Scientist: What is the target, and where is its site?

Colleague: It is an HPt domain-containing protein from Planctomycetota. The site is a helical surface mixing greasy and charged side chains, facing helices 1 and 4 of a minibinder. Every structure and outcome here is computed, and none is confirmed by experiment.

Scientist: The target sequence is: MEFNINPNHQQQPTNRLVSTYSGDPEIHDLVVEFVREMPHRVRLANEAFMRGDRLRLQFWAHQMHGGAGGYGFLEISKKAAILEKTISTNQPLENIFQALLVVTNLCERASAN

The starting binder is: MKSKKEEIRETLDDLLDALIDYAAEDDPESYEEVMKYLKKLEENGELSGFVKEMTEAVEERKNGESSASGFLKKVWKILIKHFPDFYK

Backbone model:
Amino acid sequence: MEFNINPNHQQQPTNRLVSTYSGDPEIHDLVVEFVREMPHRVRLANEAFMRGDRLRLQFWAHQMHGGAGGYGFLEISKKAAILEKTISTNQPLENIFQALLVVTNLCERASAN
Amino acid sequence: MKSKKEEIRETLDDLLDALIDYAAEDDPESYEEVMKYLKKLEENGELSGFVKEMTEAVEERKNGESSASGFLKKVWKILIKHFPDFYK
Repeated sequence: MEFNINPNHQQQPTNRLVSTYSGDPEIHDLVVEFVREMPHRVRLANEAFMRGDRLRLQFWAHQMHGGAGGYGFLEISKKAAILEKTISTNQPLENIFQALLVVTNLCERASAN
Repeated sequence: MKSKKEEIRETLDDLLDALIDYAAEDDPESYEEVMKYLKKLEENGELSGFVKEMTEAVEERKNGESSASGFLKKVWKILIKHFPDFYK
């Protein structure tokens, strides 16, 4: 029998990242809306990178860092901050792309529940 | 009056836009737009390797063999392999 890296870890079908605020009914509706917007946010980030628009991608990373953190997606917030720093320190385009892939992979797993 | 190099670059920009749309929409209309620009670039014999590699990536996505993110990663690698100055 095989599980992911941890044999005792129960893996959900999508490896969902659930907000730390999932149990708060006042904040939950805001988390739902944030998650609903996530595919569009990912599309915008990918477009900015593919077009070479570093300033737009840096702004995106900054906004994702704050937004994800505010809605209880702390790992997304952390990786978005790393992406922002990778851009602001003018690292090679390959490094920026790898940092972006980390963020967008997490974004695609985000869940309000 | 555009040079051949300028026309190729404009077609590559259009192709990139179409590839981004195809990654997101994954539908016949966006696929046909990608193939339109690949056919236009194929008219340049020196670009046949690029067109072949990109067509293979597009067909992988069409057959359900790659995610949107995996597809775009491959697109990016093909683009910088053949046009290392594209983003400069």

Hypothetically, would alanine in place of the binder's Ser69 make binding worse or better?

Colleague: Worse, by prediction. Ser69, on helix 4, hydrogen-bonds to the target's Glu108. Alanine has no hydroxyl to offer, which may be why this mutant finds no reliable pose.

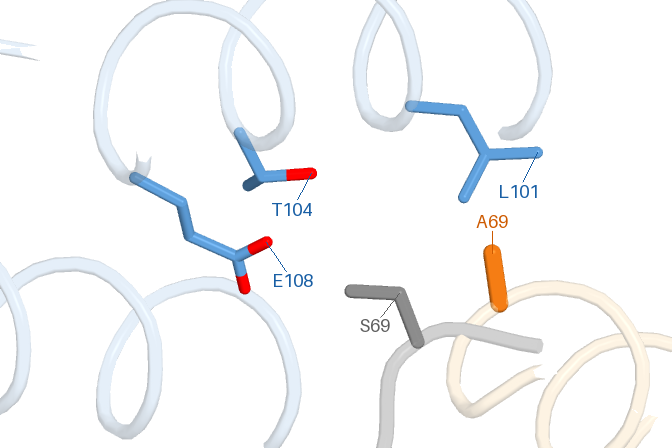
Alanine in place of Ser69 near target Leu101, Thr104 and Glu108, with the old side chain gray, the new one orange and target residues blue. Only one of the repeated predictions is pictured each time, with dashes for its possible hydrogen bonds; the discussion ignores those that don't recur across predictions.

Scientist: Predict the consequence of arginine in place of Leu16.

Colleague: Probably much weaker engagement. Leu16, on helix 1, rests against the target's Met50. A long, charged side chain presumably suits that greasy contact poorly, and the binder cannot be placed with confidence.

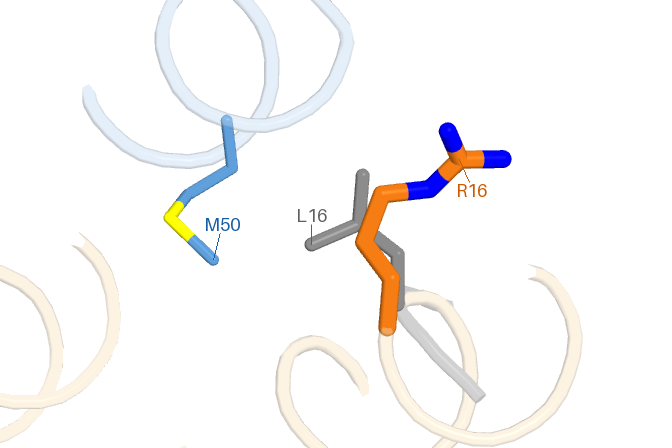
Arginine in place of Leu16, beside target Met50.

Scientist: Is complex formation favoured or disfavoured by tyrosine in place of Leu16?

Colleague: Strongly disfavoured in the model, again without a dependable pose. Tyrosine is largely hydrophobic, so fit may matter too: its rigid ring could be too bulky beside the target's Met50.

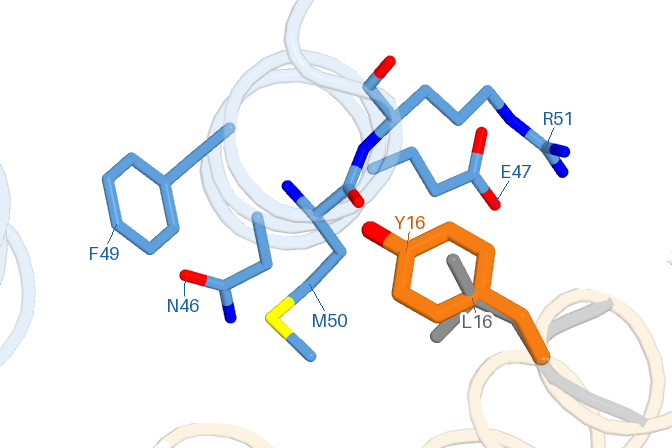
Tyrosine in place of Leu16, overlaid on the earlier pose near target Phe49, Met50 and Arg51.

Scientist: Would proline in place of Asp21 make binding worse or better?

Colleague: Far worse, the prediction says, and the docking becomes uncertain. Asp21 forms a salt bridge with the target's Arg43, though it also lies near the like-charged Glu47. Proline removes the bridge and may distort helix 1, and this mutant cannot separate those effects.

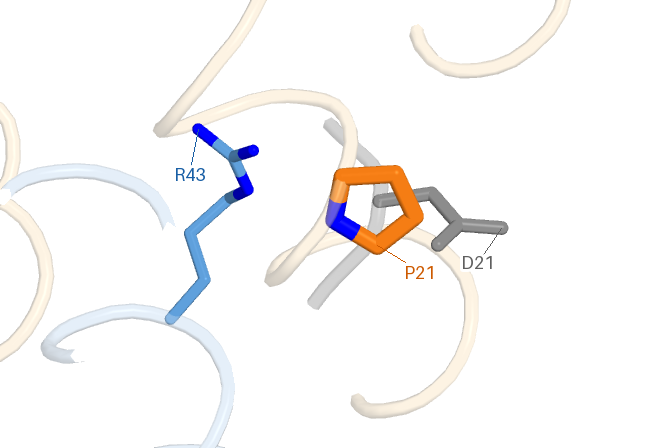
Proline in place of Asp21, beside target Arg43.

Scientist: What do you predict for lysine in place of Glu59?

Colleague: Probably stronger engagement, and this becomes the working design. Neither residue at this helix 3 position keeps steady contact with the target. The binder's Leu72 does gain packing against the target's Met50, but the contacts don't reveal how a distant charge reversal helps.

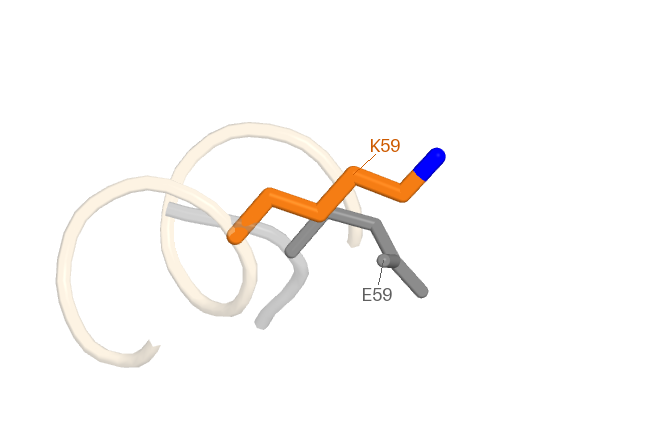
Lysine in place of Glu59, with no target residue close enough to draw.

Scientist: Does valine in place of Asp17 favour or disfavour the complex?

Colleague: It is predicted to disfavour it strongly, leaving no trustworthy pose. Asp17 pairs with the target's Arg51. Valine cannot form that salt bridge and is also a poor helix former, so both could contribute.

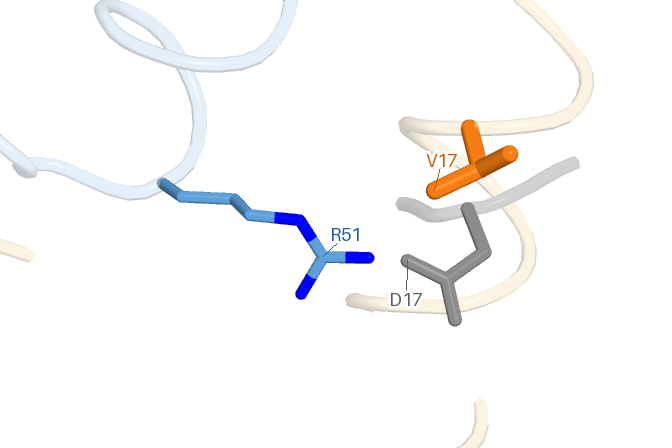
Valine in place of Asp17, beside target Arg51.

Scientist: Would binding be worse or better with valine in place of Ile20?

Colleague: About the same, as computed, so the edit isn't kept. Ile20, on helix 1, lies against the target's Glu47 and Met50, whereas valine meets Arg43, Asn46 and Glu47. The binder's Val75 also loses touch with Met50. The gains and losses may roughly cancel.

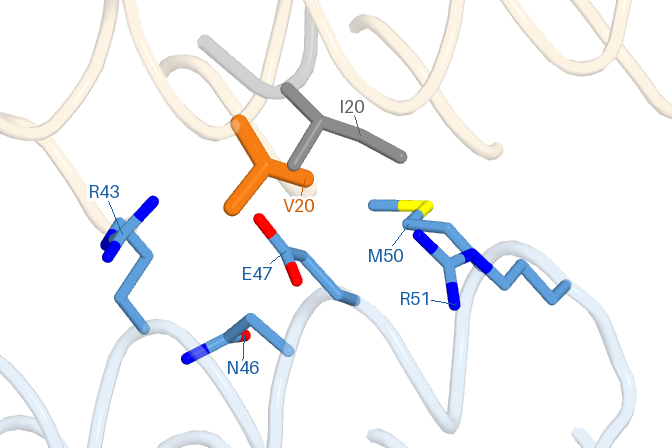
Valine in place of Ile20, among target Arg43, Asn46, Glu47 and Met50.

Scientist: Predict the effect of alanine in place of Glu65.

Colleague: Probably weaker engagement. This loop position has no lasting target contact either way. Elsewhere, the binder's Asp13 gains a salt bridge and backbone hydrogen bond with the target's Arg51, while Asp17 nears the like-charged target Glu47 and Val75 leaves Met50. These mixed changes give no clear explanation.

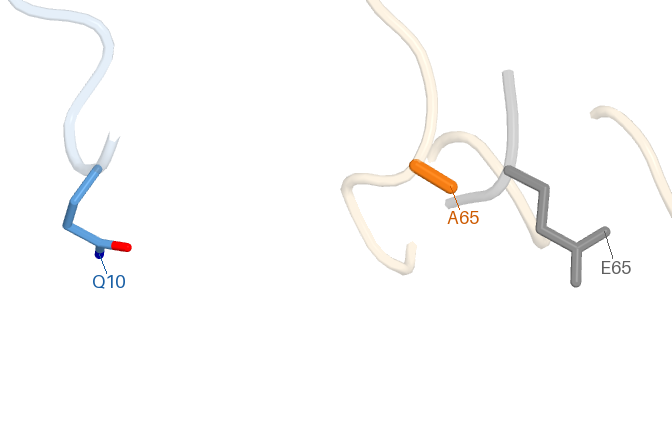
Alanine in place of Glu65, near target Gln10.

Scientist: Is the complex favoured or disfavoured by alanine in place of Leu72?

Colleague: Heavily disfavoured in the prediction, with no convincing placement. Leu72 reaches from helix 4 to the target's Asn46 and Met50. Alanine is likely too short to fill that space.

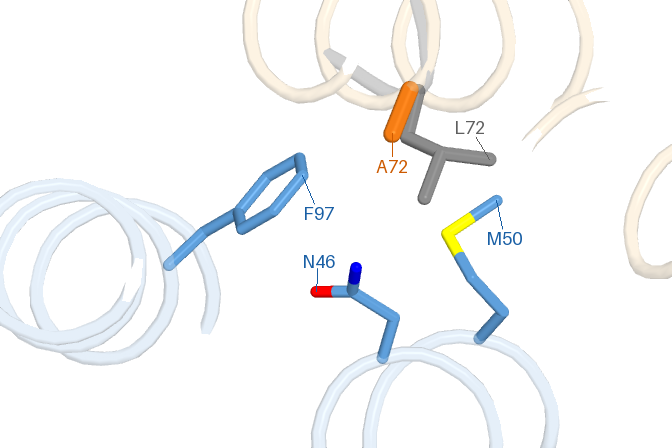
Alanine in place of Leu72, overlaid on the earlier pose near target Asn46, Met50 and Phe97.

Scientist: Would leucine in place of Ile20 make binding worse or better?

Colleague: Better, by prediction, and it joins Lys59 in the working design. Leucine trades the target's Met50 for Arg43 and Asn46 while keeping Glu47. Valine reached the same residues without benefit, so leucine's longer reach or greater liking for helices may matter.

The binder's Ser69 also gains packing against target Thr104 and Asn105. The gain comes despite Asp17 nearing target Glu47, and despite the binder's Glu25, Lys73 and Val75 losing Arg43, Phe97 and Met50, respectively.

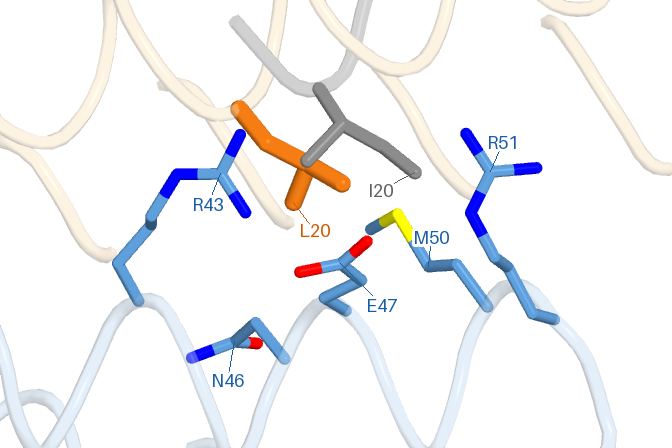
Leucine in place of Ile20, among target Arg43, Asn46, Glu47 and Met50.

Scientist: What should glutamate in place of Leu16 do to engagement?

Colleague: Probably weaken it greatly. Leu16 now rests on the target's Met50 and Arg51, while glutamate only grazes Arg51. The binder shifts and its Leu20 picks up Met50, but a nearby opposite charge seems no substitute for leucine's packing.

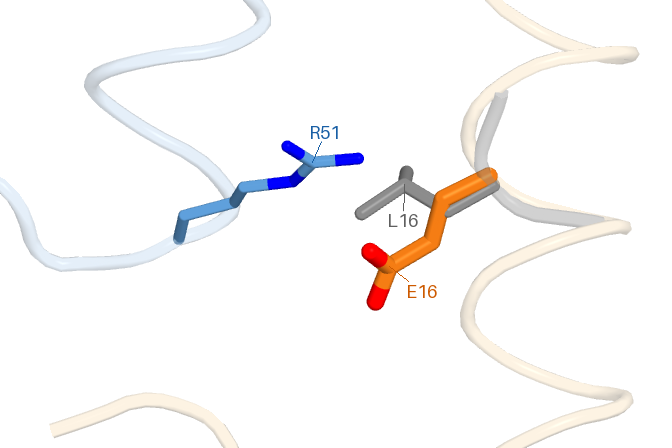
Glutamate in place of Leu16 near target Arg51, with the old binder overlaid on the new pose.

Scientist: Does glutamate in place of Asp13 favour or disfavour the complex?

Colleague: It disfavours it in the model. Asp13, on helix 1, only brushes the target's Arg51, whereas the longer glutamate forms a salt bridge with it. The binder's Trp76 also gains contact with target Met50. Both look helpful, so the contacts don't account for the result.

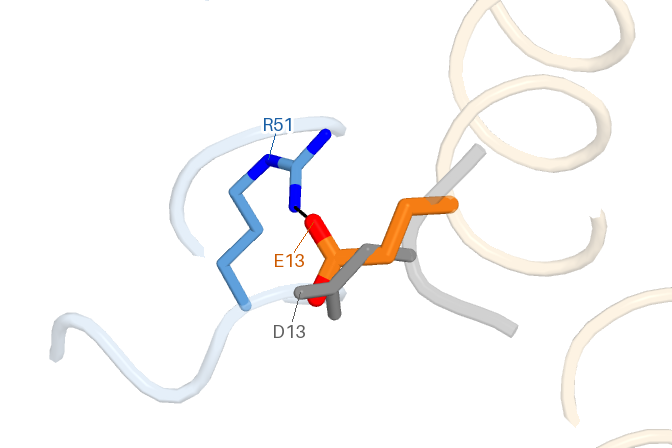
Glutamate in place of Asp13, beside target Arg51.

Scientist: Hypothetically, is binding worse or better with valine in place of Trp76?

Colleague: Far worse, as modelled. Trp76, on helix 4, lies against the target's Phe49 and Phe97, and valine reaches only Phe49. The binder moves, and its Ser69 loses packing on target Thr104 and Asn105 and a backbone hydrogen bond to Glu108. New contacts from its Leu20 and Tyr87 to Met50 apparently cannot replace the broad aromatic ring.

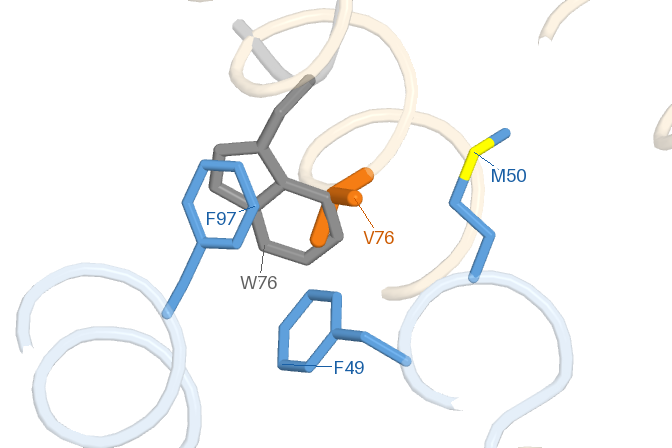
Valine in place of Trp76, near target Phe49, Met50 and Phe97.

Scientist: Predict the consequence of aspartate in place of Leu16.

Colleague: Probably far weaker engagement, with no well-defined pose. A short, charged side chain is unlikely to cover the target's Met50 and Arg51 as leucine does. Together with the other edits here, this suggests a need for a medium-sized nonpolar residue.

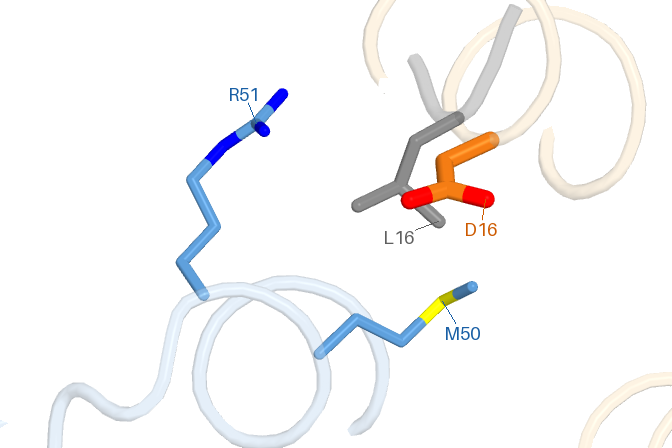
Aspartate in place of Leu16, beside target Met50 and Arg51.

Scientist: Is complex formation favoured or disfavoured by isoleucine in place of Ala68?

Colleague: Strongly favoured in the prediction, so it enters the working design. Ala68, on helix 4, makes a backbone hydrogen bond with the target's Glu108. Isoleucine keeps it and also packs against that residue, plausibly along the nonpolar stretch of its side chain. The pose adjusts, and the binder's Trp76 gains contact with target Met50, which may contribute.

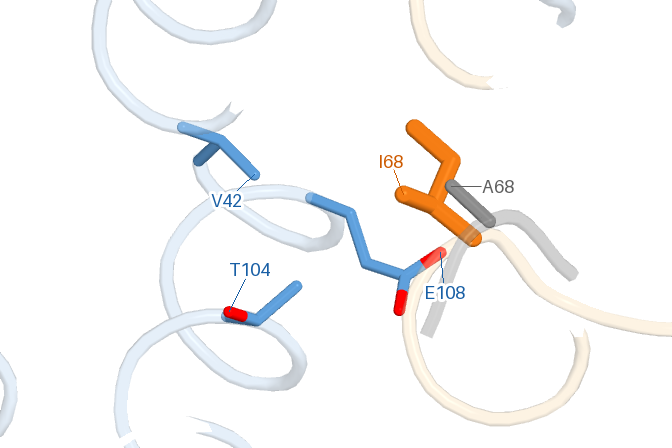
Isoleucine in place of Ala68, near target Val42, Thr104 and Glu108.

Scientist: Would tryptophan in place of Tyr87 make binding worse or better?

Colleague: Much worse, by prediction. Tyr87, in a loop, now only skims the target's Met50. Tryptophan packs against it, but the binder shifts and its Ala24 loses the target's Pro39. The bigger ring may gain local contact at the expense of the overall fit.

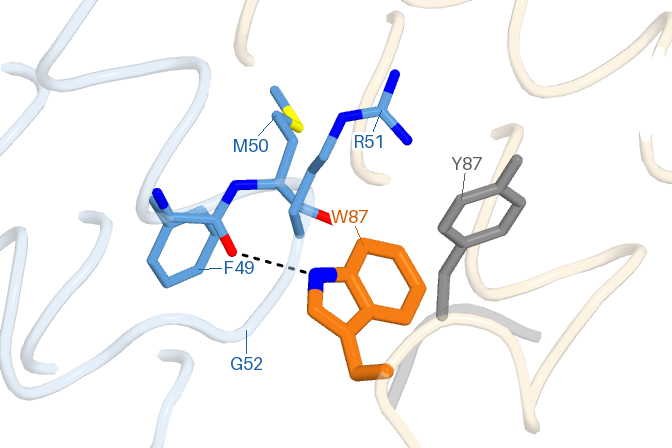
Tryptophan in place of Tyr87, near target Phe49, Met50, Arg51 and Gly52.

Scientist: Which design comes out best overall?

Colleague: The one carrying Leu20, Lys59 and Ile68. Its interface is confidently modelled, and it is predicted to bind far better than the start.

Its sequence is: MKSKKEEIRETLDDLLDALLDYAAEDDPESYEEVMKYLKKLEENGELSGFVKEMTEAVKERKNGESSISGFLKKVWKILIKHFPDFYK

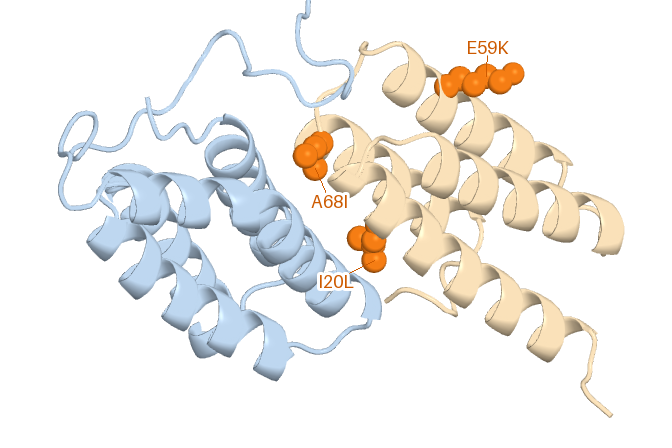
The whole final complex, with the target pale blue, the binder pale orange and side chains that differ from the start as orange spheres.

Scientist: So what does this target want from a binder?

Colleague: The predictions favour nonpolar packing around its Met50, supplied by the binder's Leu16, Leu72 and Trp76, with that large ring also covering the target's Phe49 and Phe97. They favour leucine at binder position 20, against target Arg43, Asn46 and Glu47, flanked by Asp17 and Asp21 pairing with target Arg51 and Arg43. At the target's Glu108, they prefer isoleucine at binder position 68 and serine's hydroxyl at 69. Away from the interface, they favour Lys59 and Glu65, for unclear reasons.

They argue against charge or a bulky ring at binder position 16, small side chains at 72 or 76, valine at 17 and proline at 21. They also disfavour glutamate at 13 and tryptophan at 87, even though each adds contact with the target.